# Side-chain replacements in a minibinder against a DUF600 protein

## The starting interface

The starting design is a helical minibinder of 82 residues, modelled against a DUF600 domain-containing protein from Comamonadaceae. Every structure and binding outcome here comes from computation, not from experiment.

Target sequence: MEHPTPESQQLLLALCQALRQDPGLIAPGAAWHKLIVVGVQGKGHSRMYGYRFDAQGEDEAVSPDDGHAQDALRHLQQAMQAEHPAGRAWQACLIRLGSDGRFGVEFEYDNAQRWAVTPANYQQRVQEFAHMPV

Starting binder sequence: QEEEEDEEVDKQLFILTKKIWNIEDEGKKEELLSLLEEILESDDEEAEEEFLEILEEVAGDDRAEELAFLRRLRRRRRRRRR

In silico complex, binder last:
């Protein structure tokens, strides 16, 4: 996020909180180290994929249990679009969440498939996510 | 609900992909990955049948459950093509 407004910053924090509280993404009591969430946002649709890593780098696919995280993501996109000089909305985002409370985010405006995990790229992409710093 | 269904299908695809990558037989692994890629890109019933045969042979999976999943992938692909 290049030039966050107070509103966009609050919405990003709300999104991270919603992700942390979603039992489908982070089961109560689960031992975890890092959660990678890929969000793909289009008009009239929203999709979110989670990849949870333990301290040894072992991955697990997870998905949200309820709509709070998706709602937060939609609100963030709308706010970021409204503040964008050319009115552009991003197509995908990569959210990195650490069990220690740190987080990071990156947005992609041109390629909705930038962070997609496929059968062909699984090994490379999972290793990339596992080594990605928060 | 379509968004939740698509997310569950992608989660199941990831789980299946991870299983295939853990197969010790490199030849069968490569063949399964190639067939799965073909299944994701087209309505290739022969690829689906061959995929199911190999997967049952090397992993002992429930054929009916895997077929049902492949059909969900086909239905989702058709929706996305319009």
């Amino acid at each position: 996020m290049e030039h966050p407004t107070p509103e966009s910053q609050q919405l990003l924090l709300a999104l991270c909180q919603a992700l942390r509280q979603d039992p489908g993404l982070i089961a109560p009591g689960a031992a975890w180290h890092k959660l990678i969430v890929v969000g793909v946002q289009g008009k009239g649709h929203s999709r979110m994929y989670g990849y949870r890593f333990d301290a040894q780098g072992e991955d697990e696919a997870v998905s949200p249990d309820d709509g709070h995280a998706q709602d937060a993501l939609r609100h963030l996109q709308q706010a970021m679009q409204a503040e964008h000089p050319a009115g552009r909305a991003w197509q995908a985002c990569l959210i990195r969440l650490g069990s220690d409370g740190r987080f990071g985010v990156e947005f992609e405006y041109d390629n909705a498939q930038r962070w997609a995990v496929t059968p062909a790229n699984y090994q490379q992409r999972v290793q990339e996510f596992a080594h990605m710093p928060v | 609900q379509e968004e939740e269904e698509d997310e569950e299908v992608d989660k199941q695809l990831f789980i299946l992909t991870k299983k295939i990558w853990n197969i010790e037989d490199e030849g069968k692994k490569e063949e399964l990955l190639s067939l799965l890629e073909e299944i994701l890109e087209s309505d290739d019933e022969e690829a689906e049948e061959e995929f199911l045969e190999i997967l049952e042979e090397v992993a002992g999976d429930d054929r009916a459950e895997e077929l049902a999943f492949l059909r969900r992938l086909r239905r989702r692909r058709r929706r996305r093509r319009r």

Binder helix 1 supplies most of the interface. Its Glu3, Asp6, Glu7 and Asp10 lie along the target strand from His45 to Tyr49. Binder Phe14 sits among target Tyr51, Ala61, Val117, Tyr122 and Val126, while binder Lys18 forms salt bridges with target Glu58 and Asp59. Binder Thr17 and Trp21 join Leu33, Leu36 and Leu40 of helix 2 around Pro119, in a target loop. Helix 4 brings binder Arg76 and Arg80 near another positive charge, target Arg47.

Each mutant is built from and compared with the parent sequence, the best binder up to that point. Its replacements are carried forward only where stated.

## Helices 1 and 2 against the target's strands and loops

The Asp6Glu/Phe14Ser/Leu36Arg mutant is predicted to bind far less avidly than the parent sequence. It cannot be placed reliably on the target, so its contacts are unknown. In the parent, Asp6 pairs with target Arg47, Phe14 occupies a hydrophobic patch and Leu36 touches target Pro119. Removing the ring or putting a charge beside the proline could each be costly, but the effects cannot be separated.

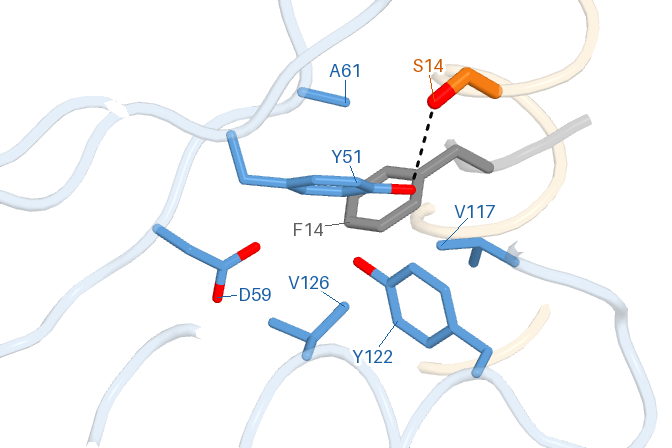
Phe14Ser near target Tyr51, Ala61, Val117 and Tyr122, with the old side chain in gray, the new one in orange and target residues in blue. These views use one predicted model apiece and draw its polar contacts as dashes; a bond that most other predictions lack is treated as absent in the text.

Glu4Leu in the binder is expected to raise affinity for the target. Glu4, early in helix 1, has no lasting partner, whereas leucine rests against target Pro64, Asp65 and Asp66. A nonpolar side chain probably suits this loop because it covers the proline without bringing negative charge to the aspartates. Binder Glu8 also gains a hydrogen bond to target Ser63. Leu4 joins the parent sequence.

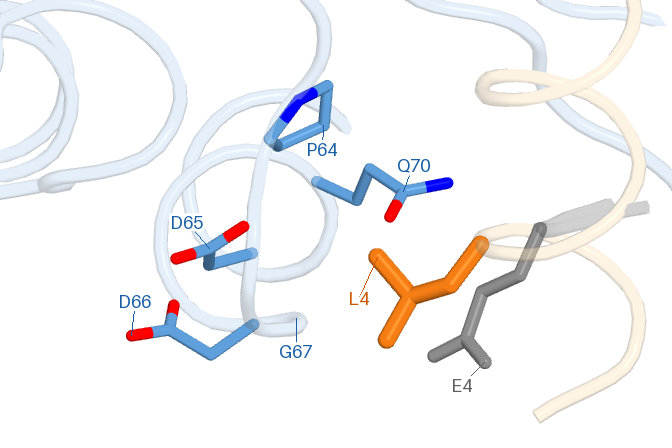
Glu4Leu beside target Pro64, Asp65 and Asp66.

Modelling suggests that, with Glu8Lys/Leu33Glu/Glu37Gln, the binder loses much of its affinity. No dependable binding mode emerges. In the parent, Glu8 bonds to target Ser63, Leu33 and Glu37 meet target Pro119, and Glu37 hydrogen-bonds to the backbone of target Ala120. A carboxylate at position 33 may be a poor neighbour for proline, although the other replacements could also contribute.

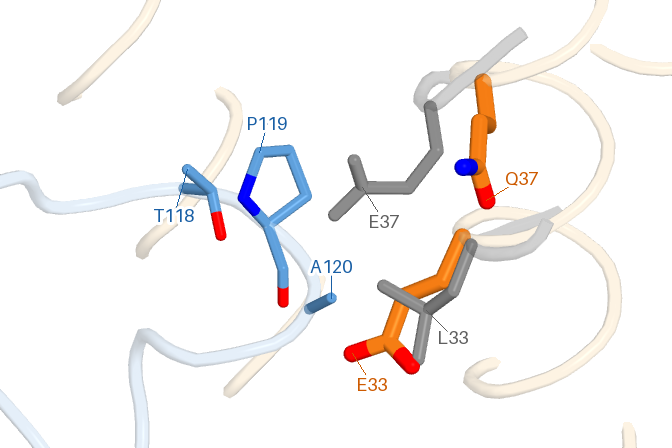
Leu33Glu and Glu37Gln near target Thr118, Pro119 and Ala120.

Glu3Met/Asp10Ala/Glu37Gln leaves the binder's predicted hold on the target looser. Met3 gives up the glutamate's links to target Ser46 and Arg74, and Gln37 no longer engages target Pro119 or Ala120. Ala10 settles against target Tyr49, which Asp10 only grazes, but binder Leu4 loses contact with its loop. The loss at both target loops may matter, though no single replacement can be blamed.

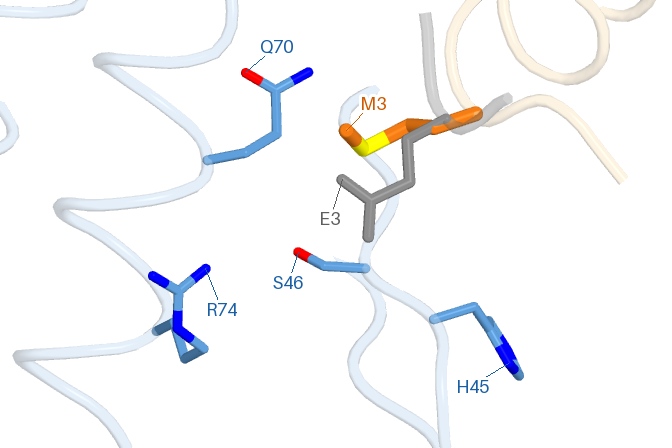
Glu3Met near target His45, Ser46, Gln70 and Arg74.

## Around target Pro119

The Trp21Ile replacement seems to hurt predicted binding severely. The mutant's position on the target is uncertain. In the parent, Trp21 lies against target Tyr122 and Gln123 and donates a hydrogen bond to the backbone of target Pro119. The site probably depends on the indole's combination of a broad face and an NH group, and isoleucine offers neither.

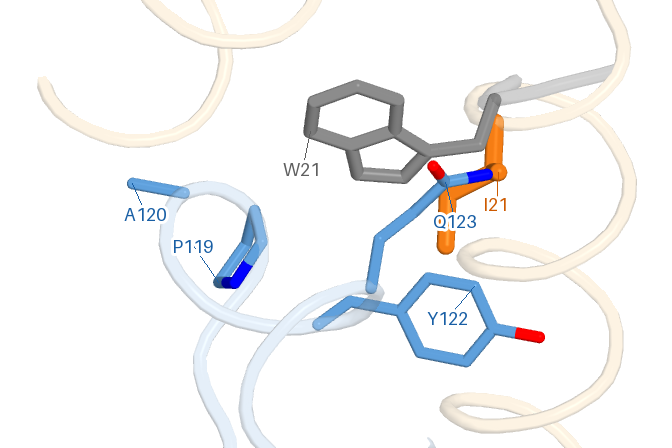
Trp21Ile, overlaid on the parent's pose, with target Pro119, Tyr122 and Gln123.

The Leu33Ile/Arg72Lys mutant is predicted to bind more avidly than the parent sequence. Ile33 keeps the contact with target Pro119 and extends to Ala120, against which binder Glu37 now also rests. Position 72, in helix 4, has no stable target contact with either side chain. Isoleucine's branching may therefore fit the loop better, but neither replacement is tested alone. Both are carried forward.

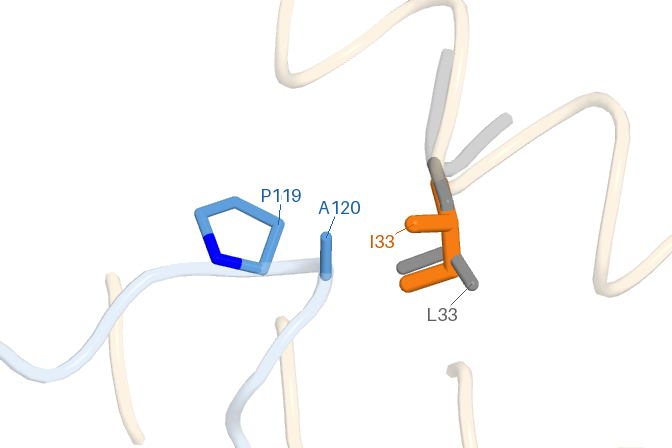
Leu33Ile beside target Pro119 and Ala120.

## Along the target's strands and acidic loop

Leu4Ile/Arg80Pro is expected to leave affinity about the same. Ile4 still meets target Pro64 and Asp66, though not Asp65, suggesting that either aliphatic side chain can serve. Pro80 removes a positive charge near target Arg47, but binder Arg76 now approaches that residue, which may offset any relief. The parent sequence is retained.

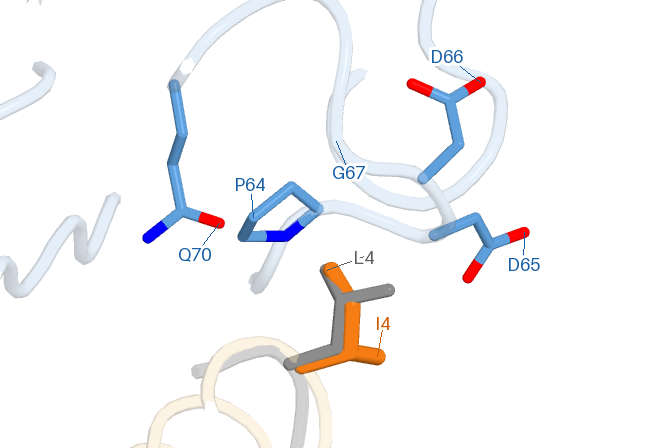
Leu4Ile beside target Pro64, Asp65 and Asp66.

Modelling suggests that, with Lys11Arg, the binder roughly retains its affinity. Both long, basic side chains lie along target Ala61, Val62 and Ser63. Binder Glu3 loses its salt bridge to target Arg74, and binder Glu7 its hydrogen bond to target Gln70, at no evident net cost. Lys11 stays.

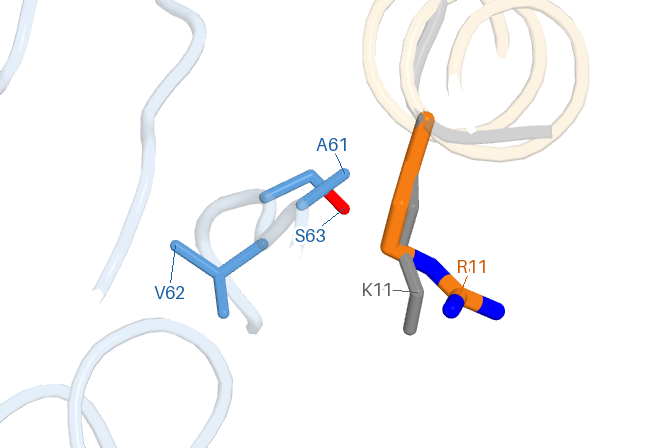
Lys11Arg alongside target Ala61, Val62 and Ser63.

Phe14Leu loosens the binder's computed hold on the target. Leucine still reaches target Tyr51, Ala61 and Val117 but misses Tyr49, and binder Glu8 loses its bond to target Ser63. Hydrophobicity alone appears insufficient here, and the flat phenyl ring probably matches this tyrosine-lined patch better in size and shape.

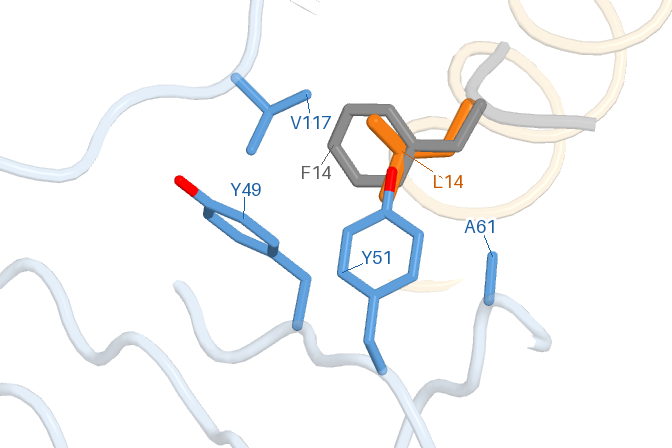
Phe14Leu among target Tyr49, Tyr51, Ala61 and Val117.

The Glu7Trp/Lys11Ile pair seems to weaken predicted binding. Trp7 touches target Arg47, Met48, Pro64 and Gln70, but lacks the glutamate's hydrogen bonds to Gln70 and the Met48 backbone. Ile11 keeps the lysine's partners, while binder Leu4 and Glu8 lose contacts with the acidic loop. A bulky ring in a polar site is a plausible cause, although Ile11 may share responsibility.

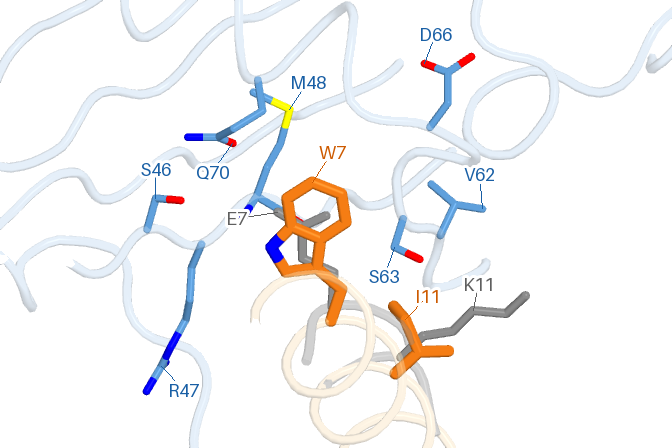
Glu7Trp and Lys11Ile near target Arg47, Met48, Val62, Ser63 and Gln70.

## The aromatic centre and its flanks

The Asp10Glu/Phe14Trp/Leu36Glu mutant is predicted to bind far less avidly than the parent sequence. It yields no trustworthy complex. In the parent, Asp10 pairs with target Arg47, while Phe14 and Leu36 make nonpolar contacts. Tryptophan may be too large for the phenylalanine site, and Glu36 would put a charge by target Pro119, but neither explanation is isolated.

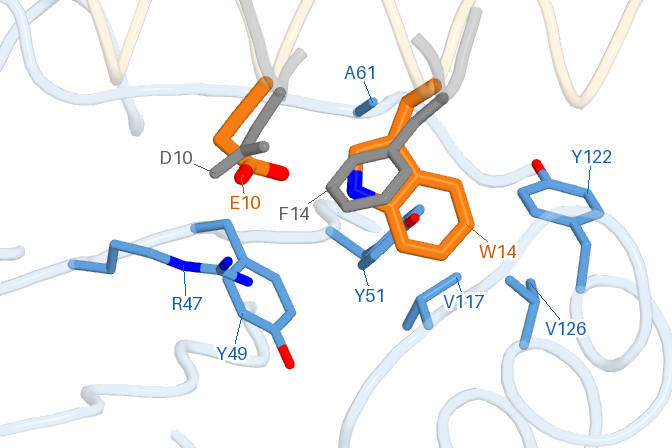
Phe14Trp and Asp10Glu, overlaid on the parent's pose, with target Arg47, Tyr49, Tyr51, Val117 and Tyr122.

Trp21Phe/Glu24Lys is expected to lower affinity sharply. The model cannot place this mutant with confidence. Glu24, in a binder loop, has no regular target partner, which makes position 21 the likelier cause. Phenylalanine is aromatic but smaller than tryptophan and, like isoleucine, cannot hydrogen-bond to the target's Pro119 backbone. An effect of the charge reversal at position 24 remains possible.

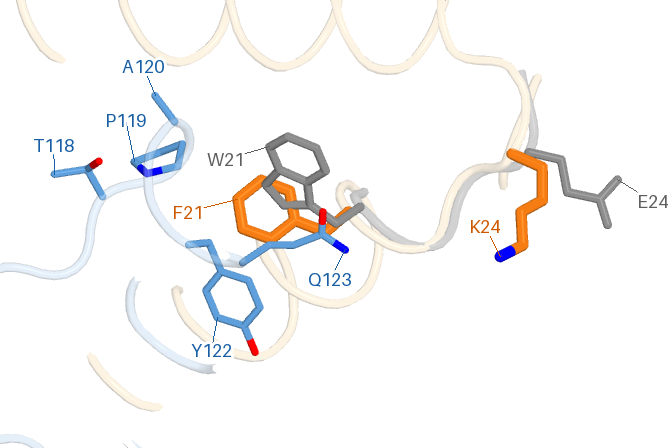
Trp21Phe and Glu24Lys, overlaid on the parent's pose, with target Pro119, Tyr122 and Gln123.

Modelling suggests that, with Glu3Asp/Leu40Ala, the binder loses affinity. The shorter Asp3 drops the salt bridge to target Arg74 and only brushes target Ser46 and Gln70. Ala40 no longer reaches target Pro119. Reduced cover for the proline is a reasonable explanation, though unproven, and a regained salt bridge between binder Lys18 and target Glu58 does not make up the difference.

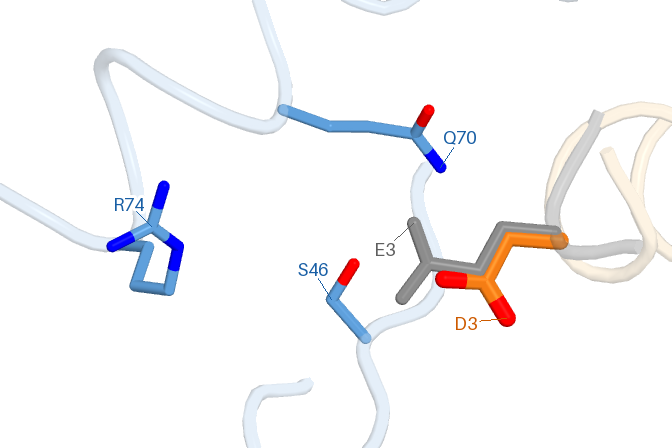
Glu3Asp near target Ser46, Gln70 and Arg74.

Phe14Met/Glu37Phe leaves the modelled grip on the target weaker. Met14 touches target Val117 and Thr118 but abandons Tyr49, Tyr51 and Ala61. Phe37 loses the glutamate's contacts with the target's Pro119 loop, including the hydrogen bond to the Ala120 backbone, and binder Ile33 also parts from that alanine. Either replacement could account for the decline.

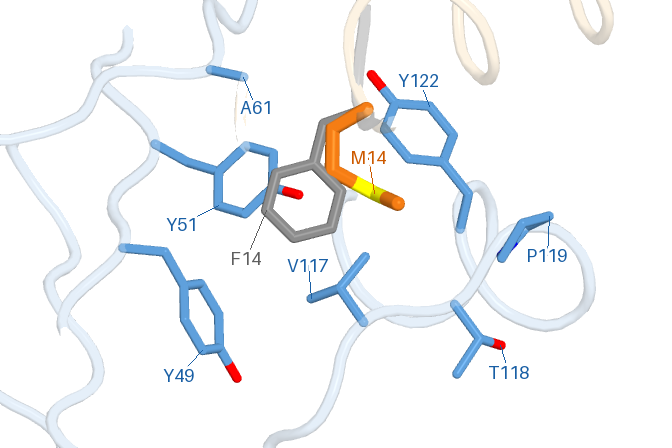
Phe14Met among target Tyr49, Tyr51, Ala61, Val117 and Thr118.

The Leu4Ala/Phe14Leu combination seems to hurt predicted binding. Ala4 loses the leucine's contacts with target Pro64, Asp65 and Asp66, presumably because it is too short. Leu14, already unfavourable alone, here keeps all of the phenylalanine's partners, including target Tyr49. Its drawback may thus lie in the quality of the fit more than in any one missing contact.

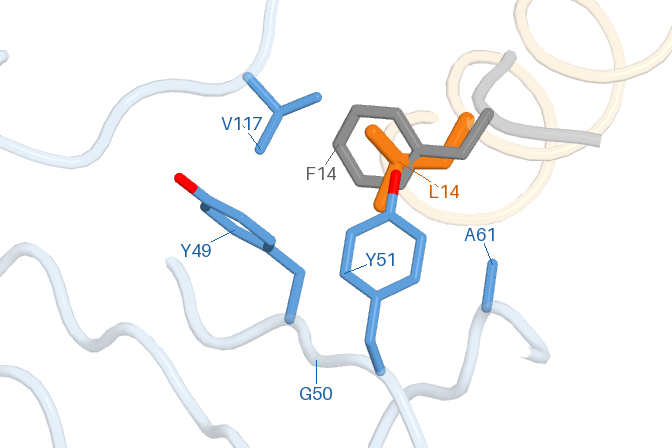
Phe14Leu with target Tyr49, Gly50, Tyr51, Ala61 and Val117.

The Glu3Ala/Asp10Glu/Arg80Ile mutant is predicted to bind more avidly than the parent sequence. Ala3 trades the salt bridge with target Arg74 for contact with target Arg47. Glu10 leans on target Tyr49, and binder Asp6 takes over the pairing with target Arg47. Ile80 removes a like charge near that arginine, rests against target His45 and hydrogen-bonds to it through the binder backbone. Less repulsion and added packing may explain the gain, but the credit belongs to the set, and all three are kept.

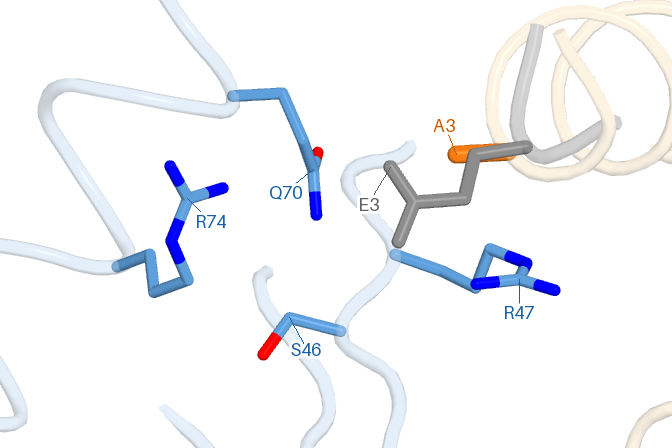
Glu3Ala near target Ser46, Arg47, Gln70 and Arg74.

## The complete interface

The best design carries Glu3Ala/Glu4Leu/Asp10Glu/Leu33Ile/Arg72Lys/Arg80Ile. It is predicted to bind far better than the starting design, and its interface is modelled with confidence.

Final binder sequence: QEALEDEEVEKQLFILTKKIWNIEDEGKKEELISLLEEILESDDEEAEEEFLEILEEVAGDDRAEELAFLRKLRRRRRRIRR

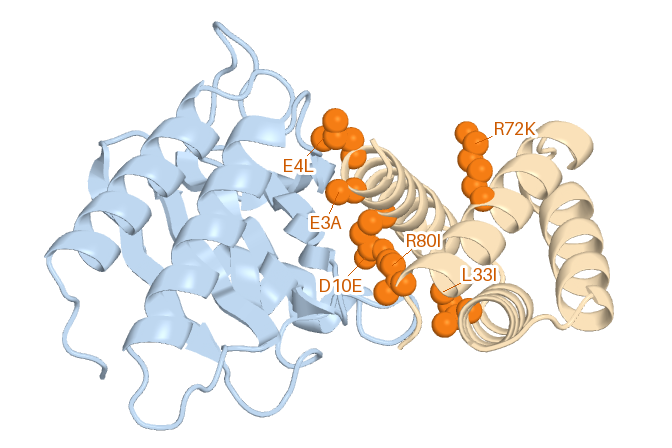
The final complex, with the target in pale blue, the binder in pale orange and side chains that differ from the start as orange spheres.

The predictions favor a binder anchored by Phe14 in the target's tyrosine-lined patch and Trp21 beside target Pro119 and Tyr122. Every mutant that alters either fares worse, even with another aromatic residue. Around target Pro119, they favor aliphatic side chains at binder positions 33, 36 and 40, with Glu37 bonding to the loop backbone, although this evidence comes from combined replacements.

Toward the start of helix 1, the predictions favor leucine or isoleucine at position 4 against the acidic loop, a hydrogen-bonding glutamate at 7, and an acidic partner for target Arg47. Binder position 11 accepts lysine or arginine, and the salt bridge from position 3 is dispensable. Isoleucine at 80 belongs to a favorable set, but removing the charge there does not guarantee a gain. The changes to avoid are reshaping the two aromatic anchors, shrinking or charging the aliphatic residues that cover the target's prolines, and giving up the hydrogen bonds to the backbone of target Met48, Pro119 and Ala120.